Engineer: The target is a cupin from Nitrosocosmicus: MIRKILYNSQIRETNPLYFDGQVIMREIFNSDNSNDLEAYFVEFIGGSLTTVHYHESEQILIPISGNGVVGEFTLKPSTTLIDLCWENIKFQPLKVGEIVLIEPQILHIHGAIPGQTFSHIAIRKMFNQKYEGNRVVLTRSQTIWAVDLIQKLLGTNGHSIVIDHLRKVSEKINENVVPWVQSYSFD

The starting design is a 64-residue minibinder: SSERERRIEELREIIAKVREIMKEIAEQAKKAGGKDRRKLEITLAVLLMVLKVAVEDLEELEKQ

In silico complex, binder last:
């Protein structure tokens, strides 16, 4: 058995392009102490959010304190037409006492609702299985950030557009999610 | 102002480049299947986000 204390876990340096606002990320379990799973403790300060990203495997989020939000972008399966504008984001609250699973290859953001600090544990698997003919090969499961895709394709000039998008998403959170969260605890 | 005109030209360049890349990726996606096609479709989604925001920003600047 390996025991970890959330607030004593090692702070991981974060890329400022992956987050809008102040975020403190701590590694709980990694390749030094786990064979199959990664675990992180993440604090979103003052309404901070991730930028747009997806995971190659499932991610479990376990809220620890405060109120959070996840916004998922819907990919239409019958066409290549995808609408990532703020009208087509599906928001859900993240509340202490609930656990959520984010499916692989779903573009999303998450973090704190405006004016709040939100913290959660994230659990992810380290590897995916891939078939190469009759063989099974393990590949490292990764987080794919929109800013990294944009940088590869367009250079750094395009990443500011992701940040501008998040400002518009924050307006949607204020209009649609904050009133719902405030009323939810009285249901 | 010259700063506004510079930003307009920058946005037009981004929009043109995004459209060109999206065309190439869409063509590749038609030839791909399974997980490879899904990754190309997600890349198109990210590029569409860039395109929509860039077009909106350009339209806002052109109104000024």
């Amino acid at each position: 058995m390996i025991r970890k204390i959330l607030y004593n876990s090692q702070i991981r340096e974060t890329n400022p392009l992956y987050f809008d606002g102040q975020v403190i990320m701590r590694e709980i379990f990694n390749s030094d102490n786990s064979n199959d799973l990664e675990a992180y403790f993440v604090e979103f300060i003052g309404g901070s959010l991730t930028t747009v990203h997806y995971h190659e495997s499932e991610q479990i989020l376990i809220p620890i304190s405060g109120n959070g939000v996840v916004g998922e972008f819907t990919l239409k399966p019958s066409t290549t037409l995808i609408d990532l504008c703020w009208e087509n984001i599906k928001f859900q609250p993240l509340k202490v006492g609930e656990i959520v699973l984010i499916e692989p290859q779903i573009l999303h953001i998450h973090g704190a609702i405006p004016g709040q600090t939100f913290s959660h544990i994230a659990i992810r698997k380290m590897f995916n299985q891939k078939y190469e003919g009759n063989r099974v090969v393990l590949t490292r499961s990764q987080t794919i950030w929109a800013v990294d895709l944009i940088q590869k394709l367009l250079g750094t000039n395009g990443h500011s557009i992701v940040i501008d998008h998040l400002r518009k998403v924050s307006e949607k959170i204020n209009e649609n999610v904050v009133p719902w969260v405030q009323s939810y605890s009285f249901d | 102002s010259s700063e506004r005109e510079r930003r307009i030209e920058e946005l037009r360049e981004i929009i043109a480049k995004v459209r060109e890349i999206m065309k190439e990726i869409a063509e590749q996606a038609k030839k791909a299947g399974g997980k490879d096609r899904r990754k190309l479709e997600i890349t198109l989604a990210v590029l569409l986000m860039v395109l929509k925001v860039a077009v909106e920003d350009l339209e806002e600047l052109e109104k000024q």

Where do they meet?

Analyst: Binder helices 1 and 2 lie against the target's helical residues, including A146, I150, L153, L154, I161, D164, H165 and K168. Helix 2 also reaches the target's strand residue Y54 and loop residues L75, L84, Q105 and L107. Every structure and binding effect here is a computed prediction, not a measurement.

Each trial is compared with the reference, the best design so far. Substituted residues are the binder's, and the residues they touch are the target's.

Engineer: V53, on helix 2, rests against D164. What's the predicted effect of V53->S on binding?

Analyst: Neutral. The serine touches H165 and hydrogen-bonds to it, while binder E56 loses its salt bridge to target K168. The gains and losses may cancel.

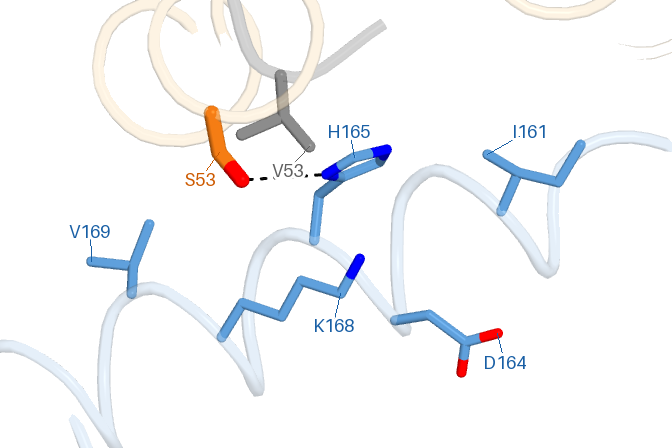
V53->S near target D164 and H165, with the old side chain gray, the new one orange and target residues blue. These views use one predicted model apiece and draw its polar contacts as dashes; a bond that most other predictions lack is treated as absent in the text.

Engineer: A45, on helix 2, touches L84. After A45->I, how well does the design bind?

Analyst: Probably about as well as before. The isoleucine meets L75, K76 and L107, but the binder shifts and its R38 and I42 leave L75. The added bulk seems just to redistribute the packing.

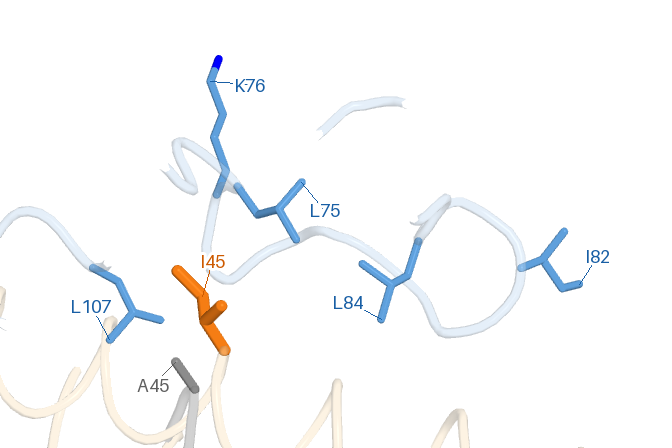
A45->I with target L75, K76, L84 and L107.

Engineer: On helix 2, K39 grazes target E56 and Q105, and the binder's own E56 pairs with K168. Is predicted binding diminished with K39->Y/E56->P?

Analyst: No, it is undiminished. The tyrosine only brushes Y54, Q105 and L149, and the proline makes no lasting contact. That salt bridge appears dispensable in this combination.

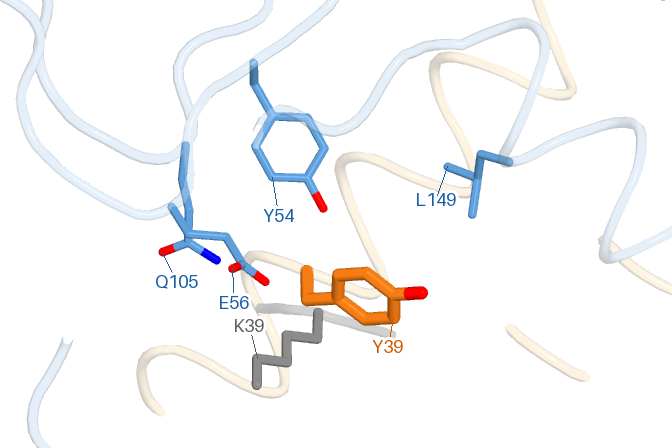
K39->Y with target Y54, E56, Q105 and L149.

Engineer: On helix 1, R7 skims S160 and K17 lies against L154. What's the predicted verdict on R7->L/K17->A?

Analyst: Indifferent: no real change. The leucine has no consistent partner and the alanine hardly reaches L154, suggesting that neither long, charged side chain is essential.

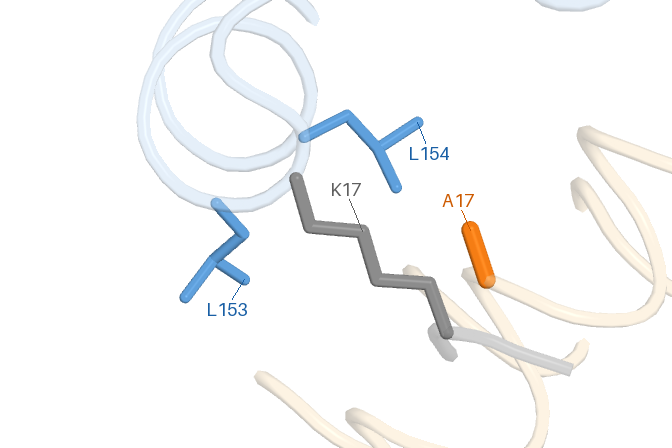
K17->A with target L153 and L154.

Engineer: I42, on helix 2, nestles among target Y54, L75, Q105 and L107. What does I42->L do to predicted binding?

Analyst: The effect is positive, and this becomes the reference. Leucine keeps the same partners, so the contacts alone don't explain the gain. It branches farther from the backbone than isoleucine, which may suit both this largely hydrophobic pocket and the helix.

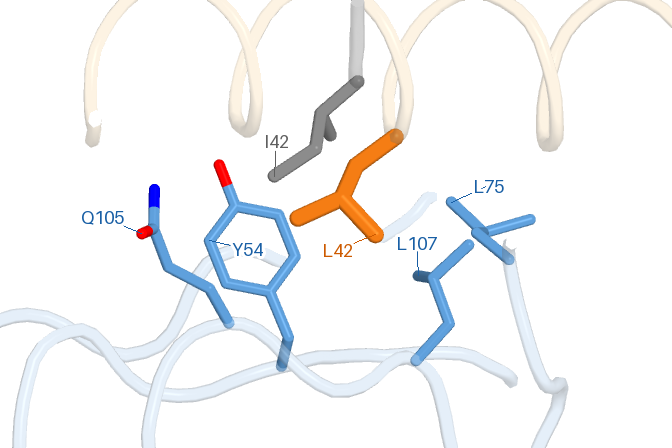
I42->L with target Y54, L75, Q105 and L107.

Engineer: I25, on helix 1, now touches L153, and E41, on helix 2, grazes L75. How well does I25->H/E41->Q bind?

Analyst: Probably much as the reference does. The histidine only skims L153, and the glutamine stays just as loosely against L75. Both positions seem peripheral enough to accept polar residues.

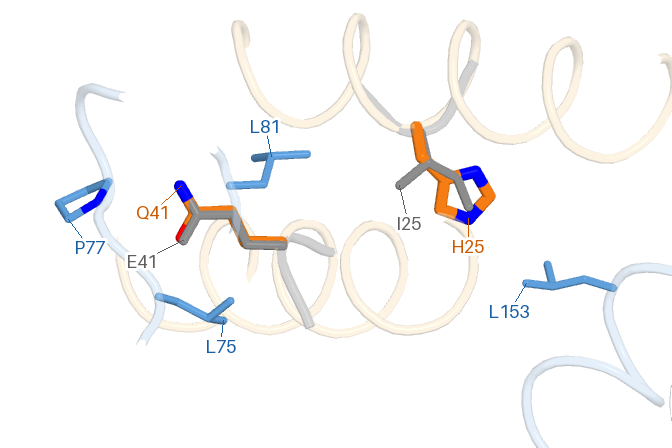
I25->H/E41->Q with target L75, P77, L81 and L153.

Engineer: L42 sits among target Y54, L75, Q105 and L107. Does L42->A diminish predicted binding?

Analyst: Yes, it does. Alanine still touches Y54 and L107 but not L75 or Q105, and binder K35 and R38 lose their hydrogen bonds to Q105. A methyl group probably leaves the pocket underfilled.

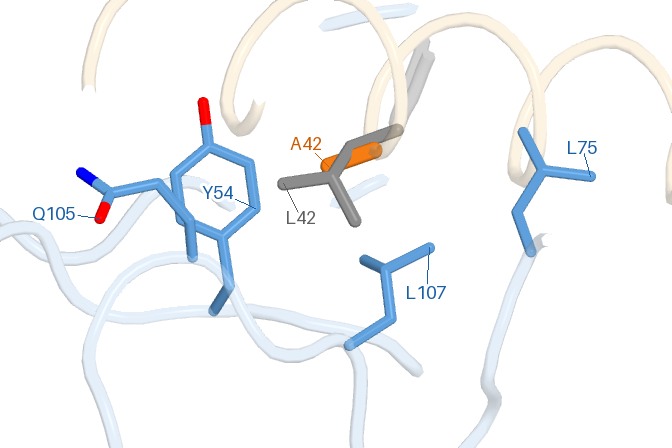
L42->A with target Y54, L75, Q105 and L107.

Engineer: I21, on helix 1, lies against L154, and A54, on helix 2, just reaches H165. What's the verdict on I21->T/A54->Y?

Analyst: Favorable: stronger predicted binding, so both substitutions join L42 in the reference. The threonine stays on L154. The tyrosine lies against I161 and D164 and hydrogen-bonds to D164. A ring with a hydroxyl plausibly suits these neighboring nonpolar and acidic residues, but neither substitution appears alone, so the credit belongs to the pair.

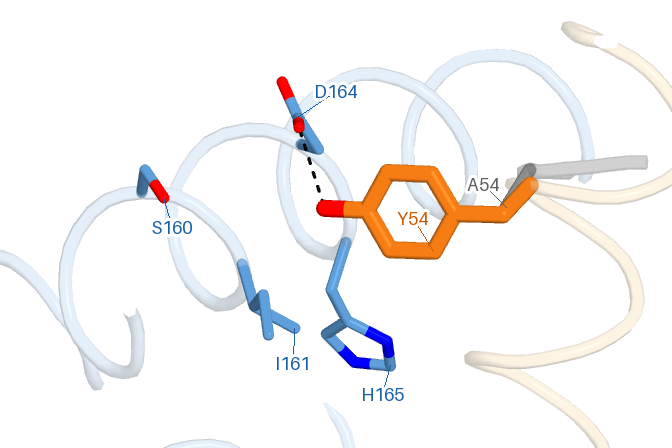
A54->Y with target S160, I161, D164 and H165.

Engineer: In this reference K35, on helix 2, only brushes Q105. What effect is expected from K35->R?

Analyst: Neutral. Arginine keeps the charge and makes only glancing contact with target E56, Q105 and N128, probably too little to matter.

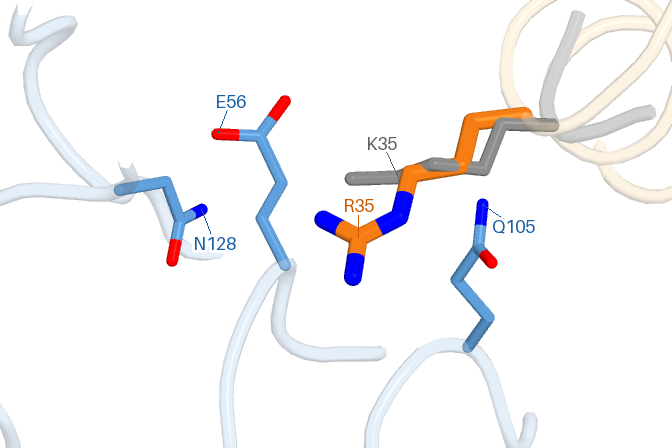
K35->R with target E56, Q105 and N128.

Engineer: R19, on helix 1, has no stable partner, while V46, on helix 2, fits against L107, A146 and I150. How does binding fare after R19->K/V46->I?

Analyst: It is probably about the same. The lysine also stays clear of the target, and the isoleucine keeps valine's partners. This hydrophobic patch seems to accept an extra carbon without rewarding it.

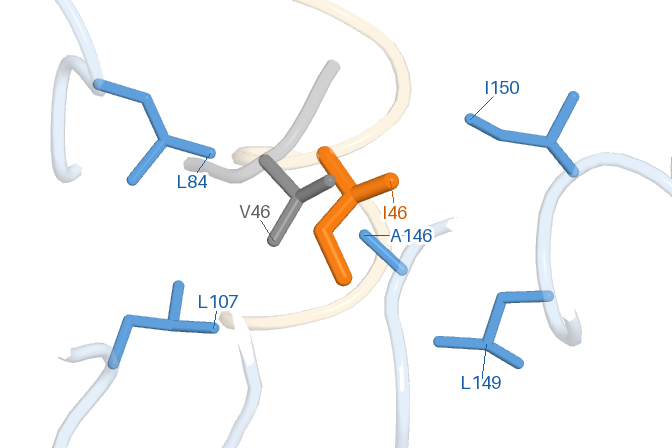
V46->I with target L107, A146 and I150.

Engineer: V18, on helix 1, rests on L154, and K35 grazes Q105. Is binding expected to fall with V18->I/K35->Q?

Analyst: No, it holds level. The isoleucine stays on L154, and the glutamine hydrogen-bonds to Q105, including a backbone bond. Such bonds may gain little because they replace bonds to water. Binder D57 also loses its salt bridge to target K168.

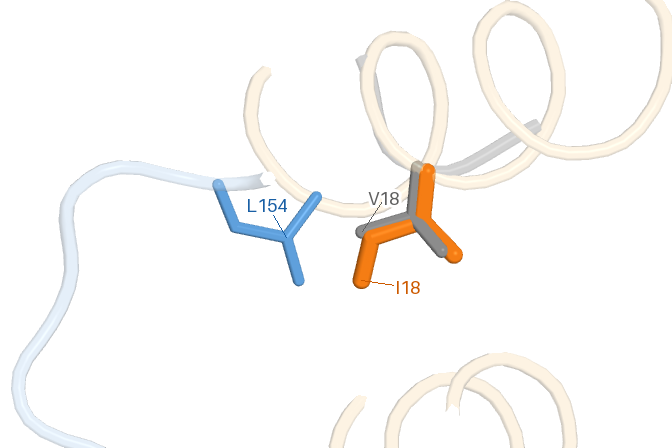
V18->I beside target L154, with the old binder laid onto the new pose.

Engineer: L48, on helix 2, touches L84. What's the computed verdict on L48->Q?

Analyst: Indifferent: binding hardly changes. Glutamine lies against D83 and hydrogen-bonds to its backbone. The target loop offers polar groups as well as nonpolar ones, so one contact may stand in for the other.

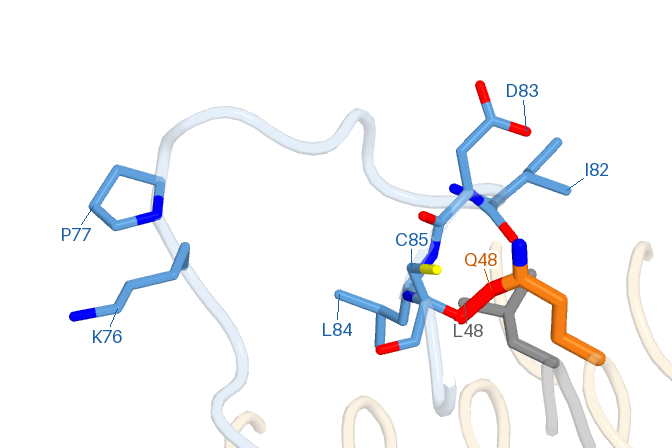
L48->Q with target I82, D83 and L84.

Engineer: L42 now contacts target Y54, Q105 and L107. What's the predicted effect of L42->R?

Analyst: Negative. Arginine keeps Y54 and Q105 but loses L107, and binder R38 loses its packing and hydrogen bond with Q105. A long, charged side chain probably fits poorly where leucine covers nonpolar surface.

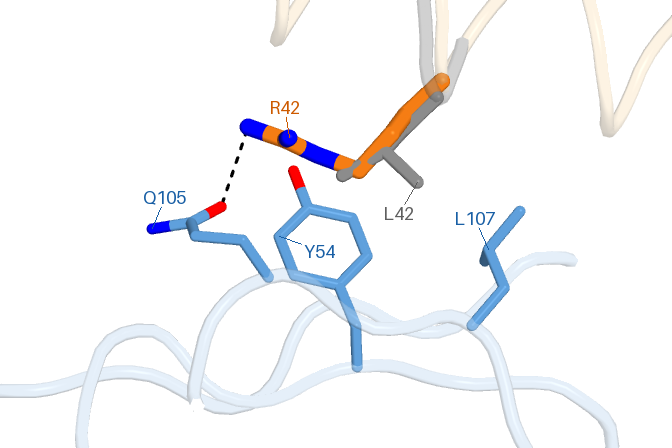
L42->R with target Y54, Q105 and L107.

Engineer: Back to L48, against L84. How well does the design bind after L48->I?

Analyst: Probably no better or worse. Isoleucine touches L81 instead. As with glutamine, a different loop partner serves, which suggests a loose fit here.

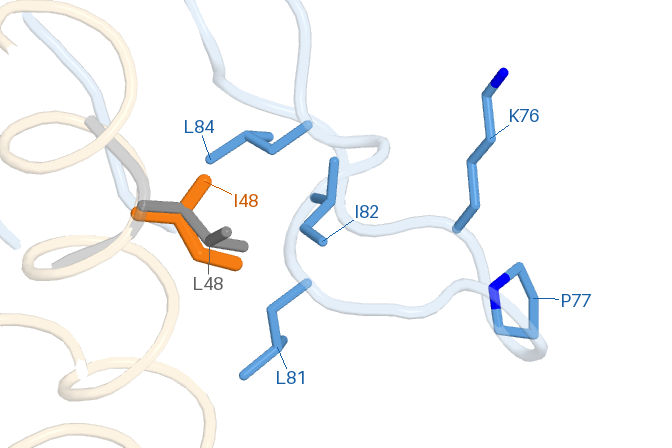
L48->I with target L81 and L84.

Engineer: With L42 against target Y54, Q105 and L107, is predicted binding diminished by L42->F?

Analyst: Yes, and by a large margin. The ring keeps those partners and adds L75, but binder V46 loses L107, M49 loses H165, and the binder's Y54 no longer packs against D164. The rigid ring may be too bulky to let helix 2 settle. Taken with isoleucine, alanine and arginine, this points to a pocket selective for size and shape as well as hydrophobicity.

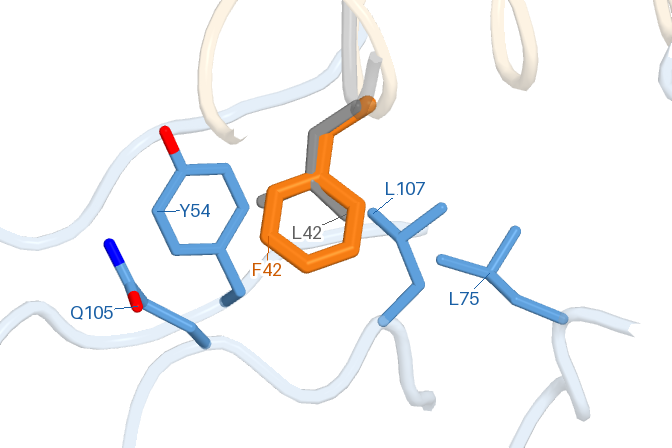
L42->F with target Y54, L75, Q105 and L107.

Engineer: K35 makes only light contact with Q105. What's the verdict on K35->Y?

Analyst: Indifferent: no real change is predicted. Tyrosine settles against Q105, while binder L48 leaves target L84. With arginine and glutamine also tolerated, position 35 looks like a permissive edge.

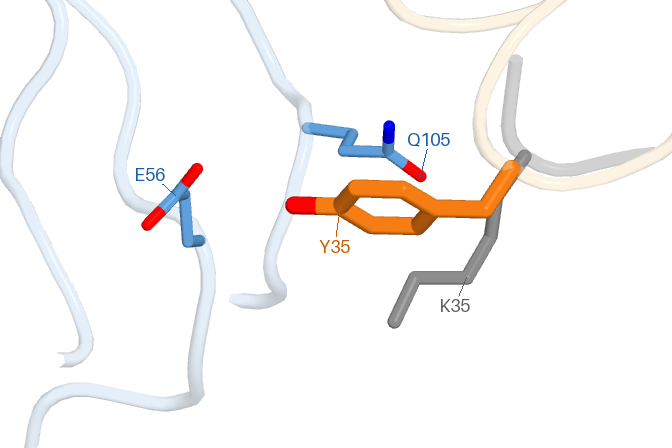
K35->Y with target E56 and Q105.

Engineer: On helix 2, V46 contacts L107, A146 and I150, and V50 also meets I150. What effect is predicted for V46->D/V50->N?

Analyst: Strongly negative. No reliable bound arrangement emerges, so the new contacts are unknown. Burying a charge and an amide against hydrophobic side chains is likely costly, though the blame cannot be divided between them.

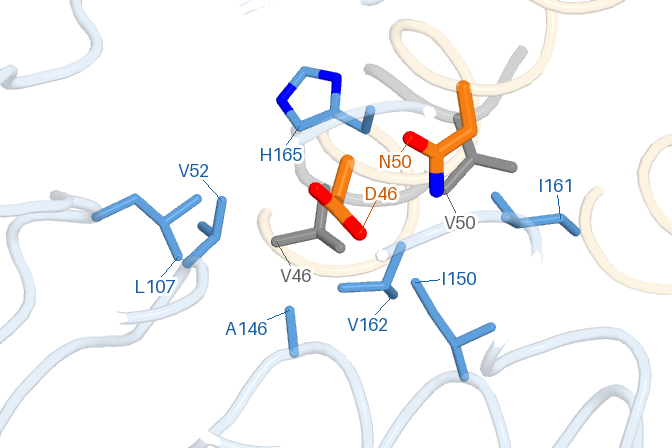
V46->D/V50->N with target L107, A146, I150 and I161.

Engineer: I14, on helix 1, leans on I161. How well does I14->V bind?

Analyst: Probably about as well as the reference. Valine still reaches I161, so the smaller hydrophobic side chain seems sufficient.

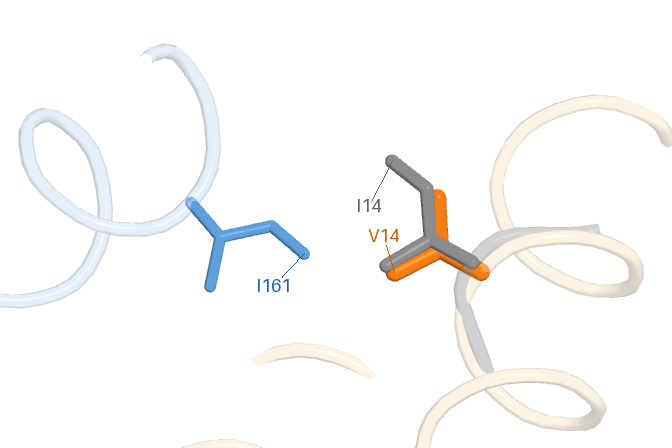
I14->V with target I161.

Engineer: Which design is best overall?

Analyst: The one carrying I21->T/I42->L/A54->Y. It is predicted to bind better than the start, and its interface is modelled with confidence.

Its sequence is: SSERERRIEELREIIAKVRETMKEIAEQAKKAGGKDRRKLELTLAVLLMVLKVYVEDLEELEKQ

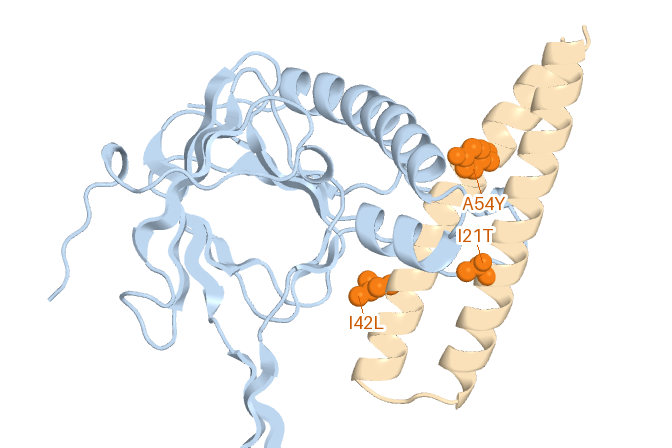
The final complex, with the target pale blue, the binder pale orange and side chains that differ from the start as orange spheres.

Engineer: What does this target want from a binder?

Analyst: The predictions favor a well-fitted hydrophobic face on helix 2. At binder position 42, against target Y54, Q105 and L107, leucine does best of the residues tried. Positions 46 and 50 favor staying nonpolar over the target's L107, A146 and I150 patch, with valine or isoleucine at 46. Binder M49 extends this face to target V52, F73, W86 and H165, though no trial varies it.

Tyrosine at binder position 54, reaching target I161 and D164, is favored together with threonine at 21. On helix 1, positions 14 and 18 cover target I161 and L154 and accept either valine or isoleucine. Binder positions 35 and 48 tolerate varied chemistry, and extra hydrogen bonds there bring no clear predicted gain.

The predictions argue against alanine, arginine and especially phenylalanine at binder position 42, and against pairing aspartate at 46 with asparagine at 50.